Engineer: Which surface of the target does the binder cover?

Analyst: A largely nonpolar patch of loops on the small subunit of an actinomycete NAD(P)H-binding nitrite reductase. The binder is a nanobody, and every structure and outcome here is computed, with nothing measured in a laboratory.

Engineer: The target sequence is: MTTSTPPIPTTPTQAGPDIEPAWTAVCRYEELAPERGVAALVGGTQVALFRAYDGRLYAIGNQDPFTGAWVLSRGIVGTRGPRPTVASPLHKQVFDLGTGECLDEEGVAVPVYEIRERAGTVEVKVA

The starting nanobody is: QVQLVESGGGLVQAGGSLTLSCVASGRTSSIKTMGWFRQAPGKEREFVAAIFLAGGTTNYADSVKGRFTISRDDAKNTVYLQMNSLKPEETAVYYCAAYGMWFIKLRAERADYWGQGTQVTVSS

Folding the sequences together gives this model.
């Protein structure tokens, strides 16, 4: 199966003592389709980004820990009770987008990254 | 091909604090999770804390929540365990462990690498 979509530029647009270090602009908020994931390369880390139906943003590691494939951005977004989720497209394991926990295998999770919208720009912090 | 070296153990009074360090070297890019276990004499090794080497995910044994904090410094390939409000029953050898997978609940038998251990003694 193919890897993620083309990466979004990760070059910082500003530097200096007054900026928030490690936040990277990745895309415009309006470019994110609700209930669909995109892959972004942020500082050498491949991140899966999601915009939920209610507009909240989530960022997790893009690698499926069970297969090693970089595919979680292509997963099926859903919910399990109050939990926003993504199901891996390969083996259908379901991950909580907020915590990174695999809901189908105890003790396994994926990394979770901070993500925010700021003046129409989506920013991710991987450090 | 990963070496883990703990340091920071020693003798401390009950209620005191101690910081343990674990420095990883070698092929560290394969390591995804690190954590701490401890083993008191005559007891099995027990989980203390875990941290993912990406993002902000941590996990703690119930017995140490609120008193211990695990953290990392990626530039130094080092994981720390800050131990506050130490109790005499926390006297043990503390071991650093590393895993090639993202495990939030660590099991000792799944560890890929172990450090040599560092002794922590909490006097009453």
């Amino acid at each position: 199966m193919t890897t993620s979509t083309p990466p979004i530029p990760t070059t910082p647009t500003q530097a200096g003592p007054d900026i928030e270090p490690a936040w990277t602009a990745v895309c415009r908020y309006e470019e994110l389709a609700p209930e669909r994931g995109v892959a972004a390369l942020v500082g050498g880390t491949q991140v899966a980004l999601f915009r939920a139906y209610d507009g909240r943003l989530y960022a997790i590691g893009n690698q499926d820990p069970f297969t090693g494939a970089w595919v979680l951005s292509r997963g099926i977004v859903g919910t399990r009770g109050p939990r926003p989720t993504v199901a891996s497209p390969l083996h259908k394991q379901v991950f909580d987008l907020g915590t990174g926990e695999c809901l189908d295998e105890e003790g396994v999770a994926v990394p979770v990254y901070e993500i925010r919208e700021r003046a129409g720009t989506v920013e991710v912090k991987v450090a | 091909q990963v070496q883990l070296v703990e340091s920071g153990g020693g003798l401390v009074q009950a209620g005191g604090s101690l910081t343990l360090s674990c420095v990883a070297s070698g092929r560290t890019s394969s390591i995804k999770t690190m954590g701490w276990f401890r083993q008191a004499p005559g007891k099995e090794r027990e989980f203390v804390a875990a941290i993912f080497l990406a993002g902000g995910t941590t996990n703690y044994a119930d017995s140490v929540k609120g008193r211990f904090t695990i953290s990392r410094d990626d530039a130094k390939n080092t994981v720390y365990l800050q131990m506050n409000s130490l109790k005499p029953e926390e006297t043990a050898v503390y071991y650093c462990a590393a895993y090639g997978m993202w495990f939030i609940k660590l099991r000792a038998e799944r560890a890929d690498y172990w450090g040599q251990g560092t002794q922590v003694t909490v006097s009453s």

Numbering runs sequentially along each chain. How do they meet?

Analyst: In the binder's CDR2, Phe52 lies against target Ala109, Val110 and Pro111, and Ala54 against Pro111 and Tyr113. CDR3, from Met101 to Lys105, covers target Pro65 and much of the Glu106 to Pro111 stretch, with binder Trp102 and Ile104 forming backbone hydrogen bonds to Ala109 and Gly107 respectively.

Engineer: Taking the start as the running best, what do F52L and G55V do together?

Analyst: Predicted binding is greatly reduced, and no reliable pose emerges. Leucine shrinks the side chain facing target Ala109 to Pro111, while valine adds bulk where Gly55 only grazes the Pro111 to Tyr113 stretch. Either swap could be responsible, and neither is kept.

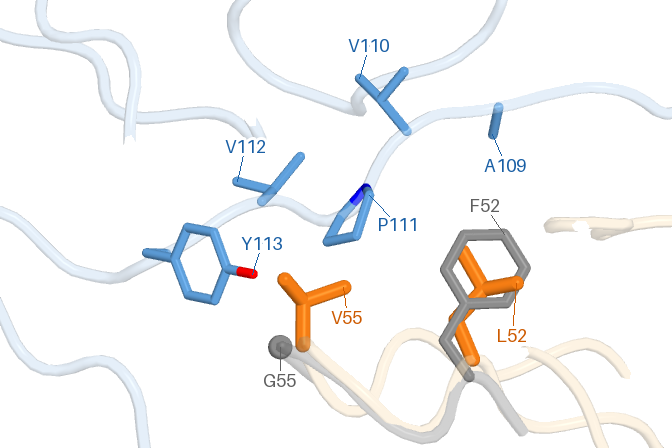
F52L and G55V laid onto the earlier pose near target Ala109 to Tyr113, with old side chains gray, new ones orange and target residues blue. Dashes in these pictures mark polar contacts in a single prediction; a bond that most other predictions lack is treated as absent in the text.

Engineer: What about K105R?

Analyst: The modelled interaction gets stronger, making this the running best. Arginine keeps lysine's salt bridge to target Glu106 but no longer rests on Gly107. Its broader charged group may suit the glutamate, though the contacts don't explain the gain.

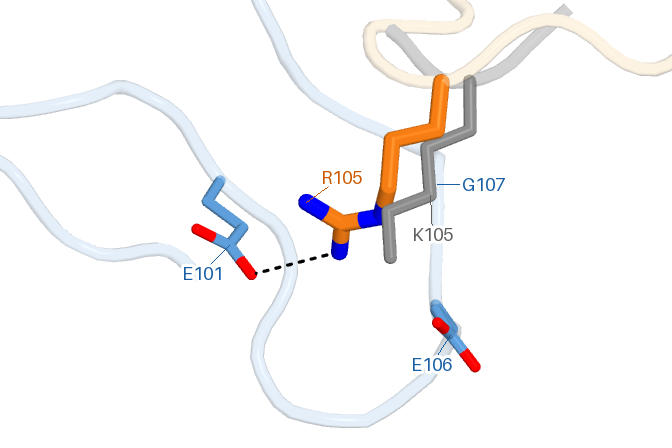
K105R beside target Glu106 and Gly107.

Engineer: And M101F on top of that?

Analyst: Predicted binding is reduced, so methionine stays. Met101 touches target Pro65, Phe66 and Val108, whereas the rigid ring misses Phe66 here. That loss may outweigh a new backbone hydrogen bond from binder Gly56 to target Val112.

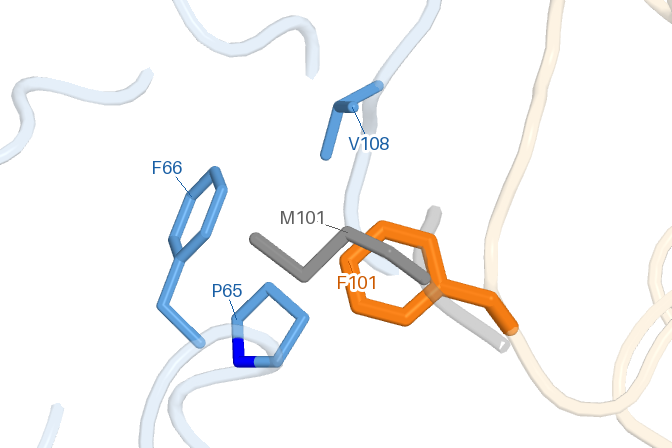
M101F with target Pro65, Phe66 and Val108.

Engineer: How does the mutant with F52L and R105T fare?

Analyst: Predicted binding is improved, and both swaps carry forward. Leu52 only brushes the Ala109 to Pro111 stretch that phenylalanine covered. Thr105 gives up the Glu106 salt bridge and makes a backbone hydrogen bond to target Gly107, while binder Ile104 moves its packing from Gly107 to Ala109. Neither swap can be credited alone, but the salt bridge appears dispensable.

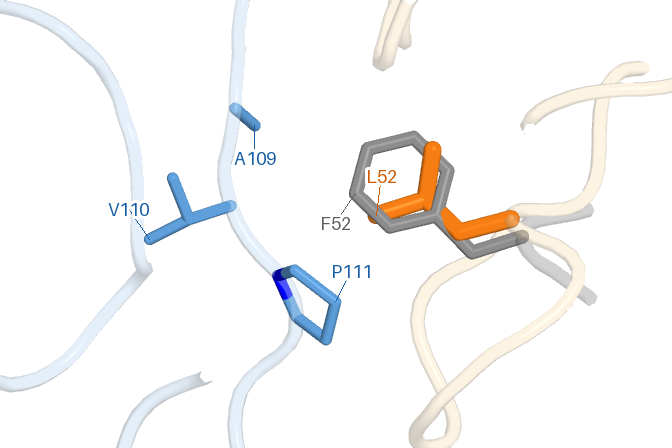
F52L beside target Ala109, Val110 and Pro111.

Engineer: What happens with G56Q?

Analyst: Predicted binding is essentially unchanged, and glycine stays. Gly56 hardly reaches target Val112, while Gln56 hydrogen-bonds to it. That bond joins the backbones, so the added side chain seems to contribute little.

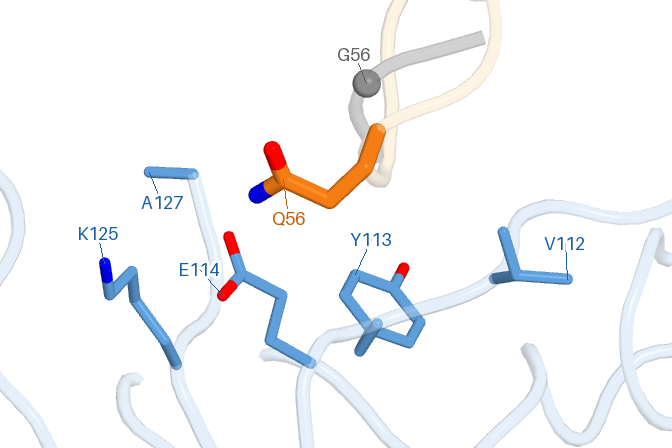
G56Q near target Val112, Tyr113 and Glu114.

Engineer: And A54M?

Analyst: The modelled interaction gets much weaker, and the swap is dropped. Ala54 rests its methyl group on target Pro111, but methionine yields no dependable pose. There is probably too little room for a longer side chain.

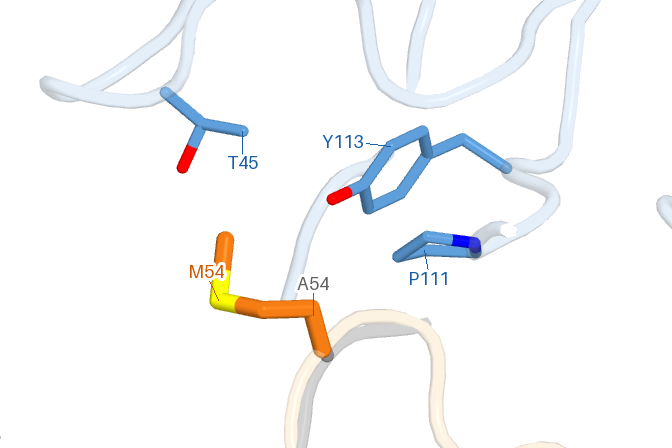
A54M laid onto the earlier pose beside target Pro111 and Tyr113.

Engineer: What about A54Y with W102E?

Analyst: Predicted binding falls sharply, so neither stays. The binder has no convincing placement. Tyrosine puts a large ring where alanine meets target Pro111, and glutamate puts a charge where Trp102 lies against Pro65 and Pro111. Crowding and lost nonpolar contact are both plausible.

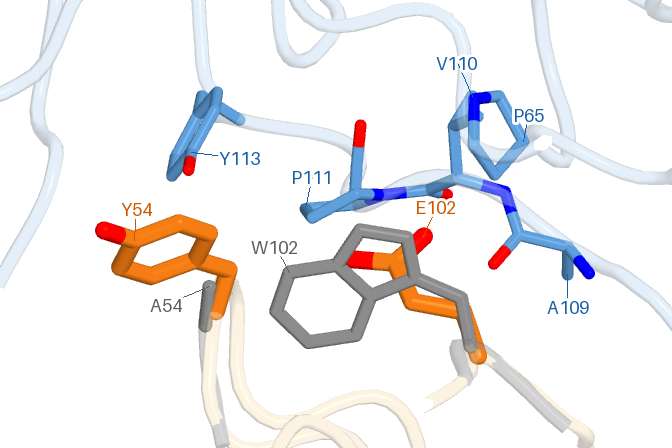
A54Y and W102E laid onto the earlier pose near target Pro65, Pro111 and Tyr113.

Engineer: And W102Q with T105S?

Analyst: Predicted binding is greatly reduced, with no trustworthy pose, and the running best stands. Glutamine lacks the flat aromatic face that Trp102 offers the target's prolines. Serine removes a methyl group from Thr105, whose bond to Gly107 uses the backbone. Losing the ring seems the likelier cause, though the pair doesn't isolate it.

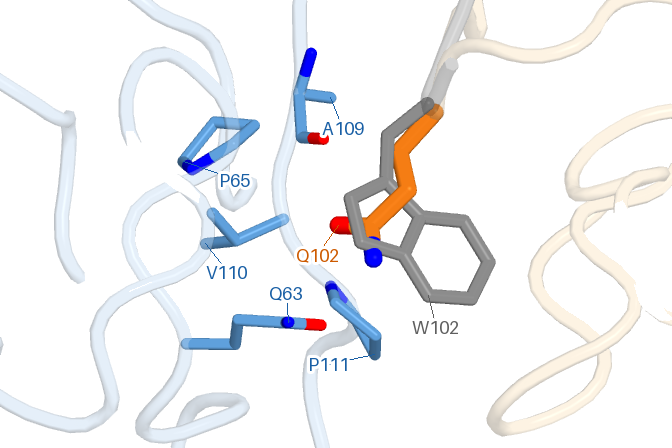
W102Q with target Gln63, Pro65 and Pro111.

Engineer: What do F103I and I104Y do?

Analyst: They make the modelled interaction far weaker and are discarded. In the running best, Phe103 covers target Val108, and Ile104 touches Ala109 while bonding to Gly107's backbone. The mutant has no clear pose. Exchanging the aromatic and branched shapes may spoil the fit, through either swap or both.

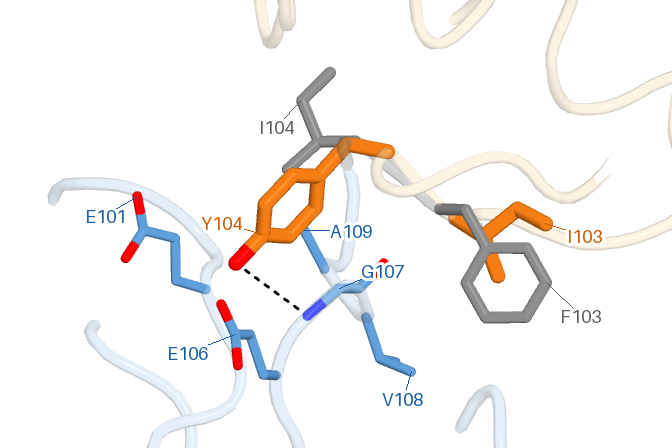
F103I and I104Y near target Gly107, Val108 and Ala109.

Engineer: What about T105A?

Analyst: Predicted binding is reduced, so threonine remains. Alanine keeps the same backbone hydrogen bond to target Gly107, leaving the loss unexplained by contacts. Threonine's branched side chain might help hold the loop's shape.

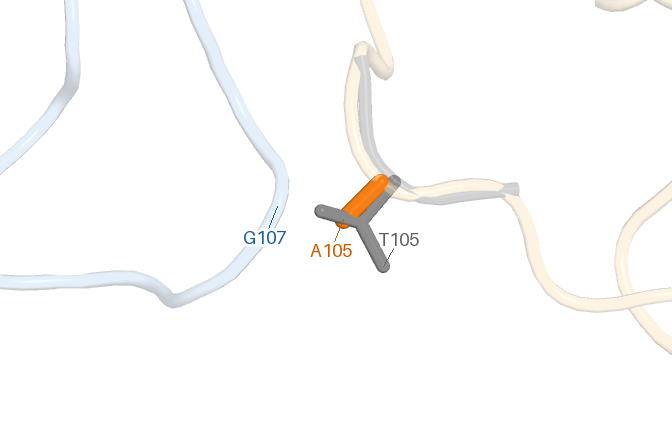
T105A beside target Gly107.

Engineer: And M101F, now alongside Leu52 and Thr105?

Analyst: The modelled interaction gets stronger, and this mutant becomes the running best. The ring now keeps methionine's contacts with target Pro65, Phe66 and Val108. Binder Leu52 also settles against Ala109, and Ile104 regains its packing on Gly107. The same swap lowered predicted binding alongside Phe52 and Arg105, so its value seems to depend on how the surrounding residues seat the loop.

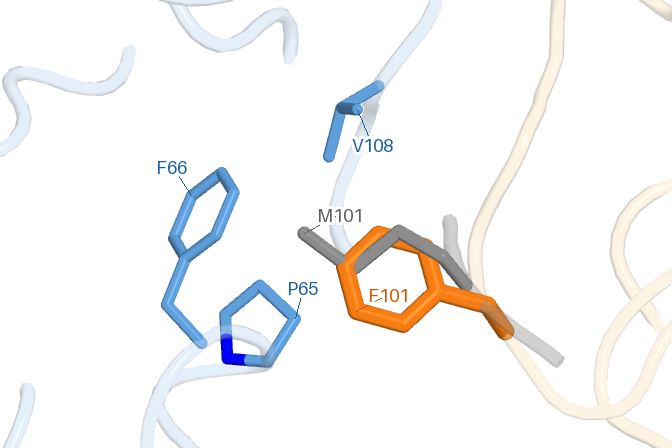
M101F with target Pro65, Phe66 and Val108.

Engineer: How does A54I fare?

Analyst: Predicted binding drops steeply, and alanine stays. Isoleucine still touches target Pro111, but the binder shifts: Trp102 leaves Pro111 and meets Gln63, and Ile104 loses its packing on Gly107. As with methionine, extra bulk seems not to fit.

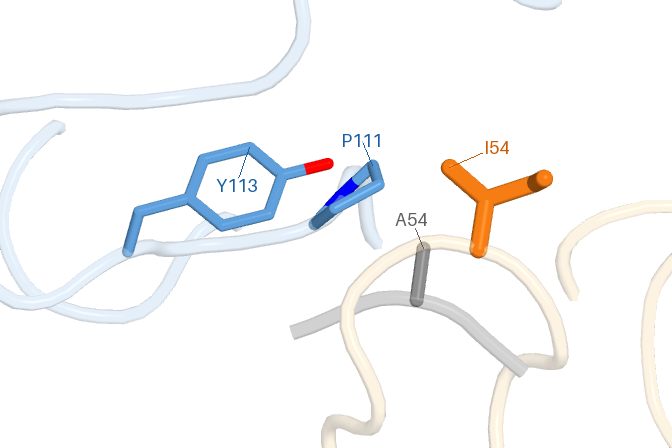
A54I beside target Pro111 and Tyr113.

Engineer: And G55E?

Analyst: The modelled interaction is much weaker, so it isn't kept. Gly55 skims target Pro111, Val112 and Tyr113, and glutamate leaves no reliable pose. The loop may need glycine's small size or backbone flexibility, which would also fit the earlier mutant carrying valine here.

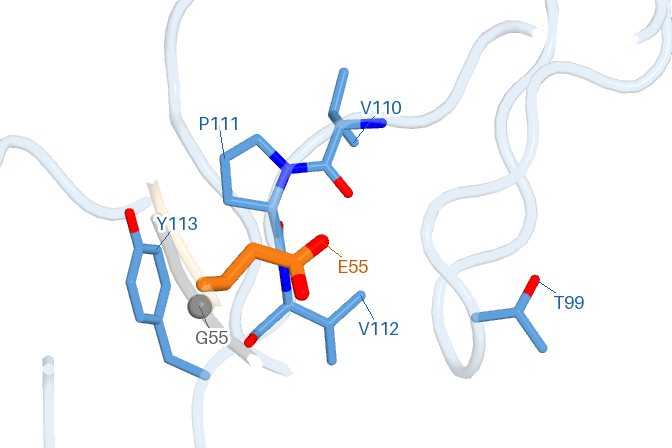
G55E laid onto the earlier pose near target Pro111, Val112 and Tyr113.

Engineer: What about G100S with W102Y?

Analyst: Predicted binding is reduced, and both swaps are dropped. Neither glycine nor serine at binder position 100 touches the target consistently. Tyr102 preserves tryptophan's contacts with Pro65 and Pro111 and the backbone bond to Ala109, and adds a hydrogen bond to Gln63. Binder Leu52 also gains Val110 and Pro111. These contacts don't explain the decline, which could come from the smaller ring or from serine constraining the loop.

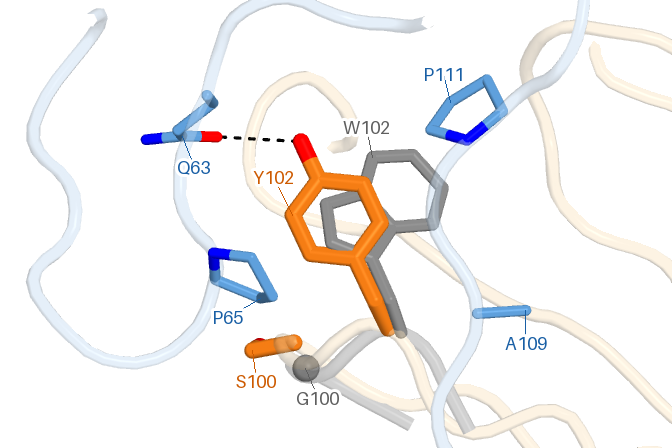
G100S and W102Y near target Gln63, Pro65, Ala109 and Pro111.

Engineer: And T57Y?

Analyst: Predicted binding is greatly reduced, so threonine stays. Thr57 only grazes target Thr99 and Val112, whereas tyrosine lies against Glu101 and hydrogen-bonds to it. Meanwhile, binder Phe103 loses target Val108, which Ile104 picks up. The new contact may come at the cost of unsettling CDR3.

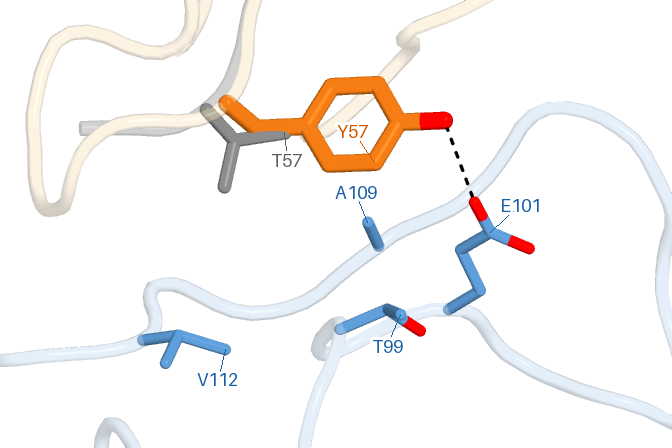
T57Y near target Thr99, Glu101 and Val112.

Engineer: What does F101W do?

Analyst: The modelled interaction gets far weaker, and the running best holds. Phe101 fits against target Pro65, Phe66 and Val108, but tryptophan gives no dependable pose. Its double ring is probably too large for that space.

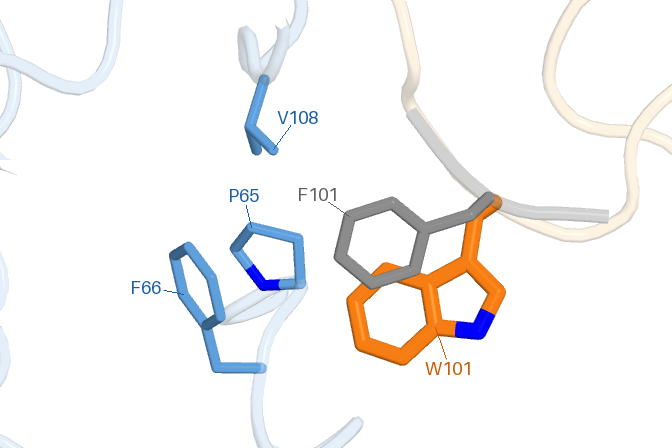
F101W with target Pro65, Phe66 and Val108.

Engineer: Which design comes out best overall?

Analyst: The one carrying F52L, M101F and K105T relative to the start. Its predicted binding is greatly improved, and its interface is modelled with confidence.

Its sequence is: QVQLVESGGGLVQAGGSLTLSCVASGRTSSIKTMGWFRQAPGKEREFVAAILLAGGTTNYADSVKGRFTISRDDAKNTVYLQMNSLKPEETAVYYCAAYGFWFITLRAERADYWGQGTQVTVSS

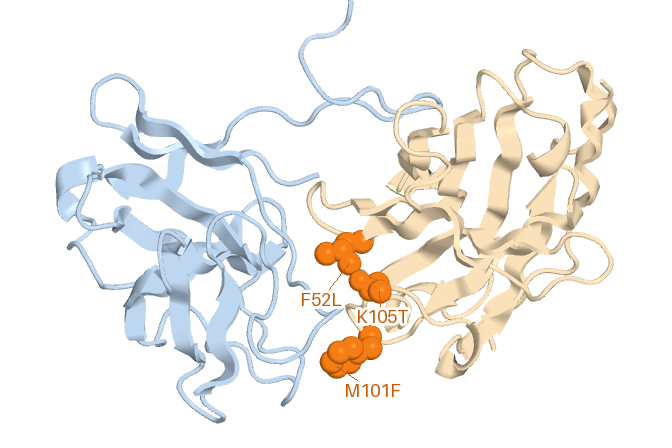
The final complex, with the target pale blue, the binder pale orange and side chains that differ from the start as orange spheres.

Engineer: So what does this target want from a binder?

Analyst: The predictions favor closely fitted nonpolar side chains around backbone hydrogen bonds, from binder Trp102 to target Ala109 and from Ile104 and Thr105 to Gly107. Binder position 101 suits phenylalanine against Pro65, Phe66 and Val108, at least alongside Leu52 and Thr105. Trp102 spans the target's prolines, Phe103 covers Val108, and Ile104 meets Gly107 and Ala109. Threonine is preferred to alanine at 105, and no salt bridge seems necessary. In CDR2, leucine suffices at 52, while Ala54 and Gly55 are best kept small.

The predictions argue against added bulk at binder positions 54, 55 and 57, against tryptophan at 101 and, less certainly because those swaps came in pairs, against replacing Trp102, Phe103 or Ile104. An extra hydrogen bond alone is no sign of stronger predicted binding, especially if it disturbs the CDR3 packing.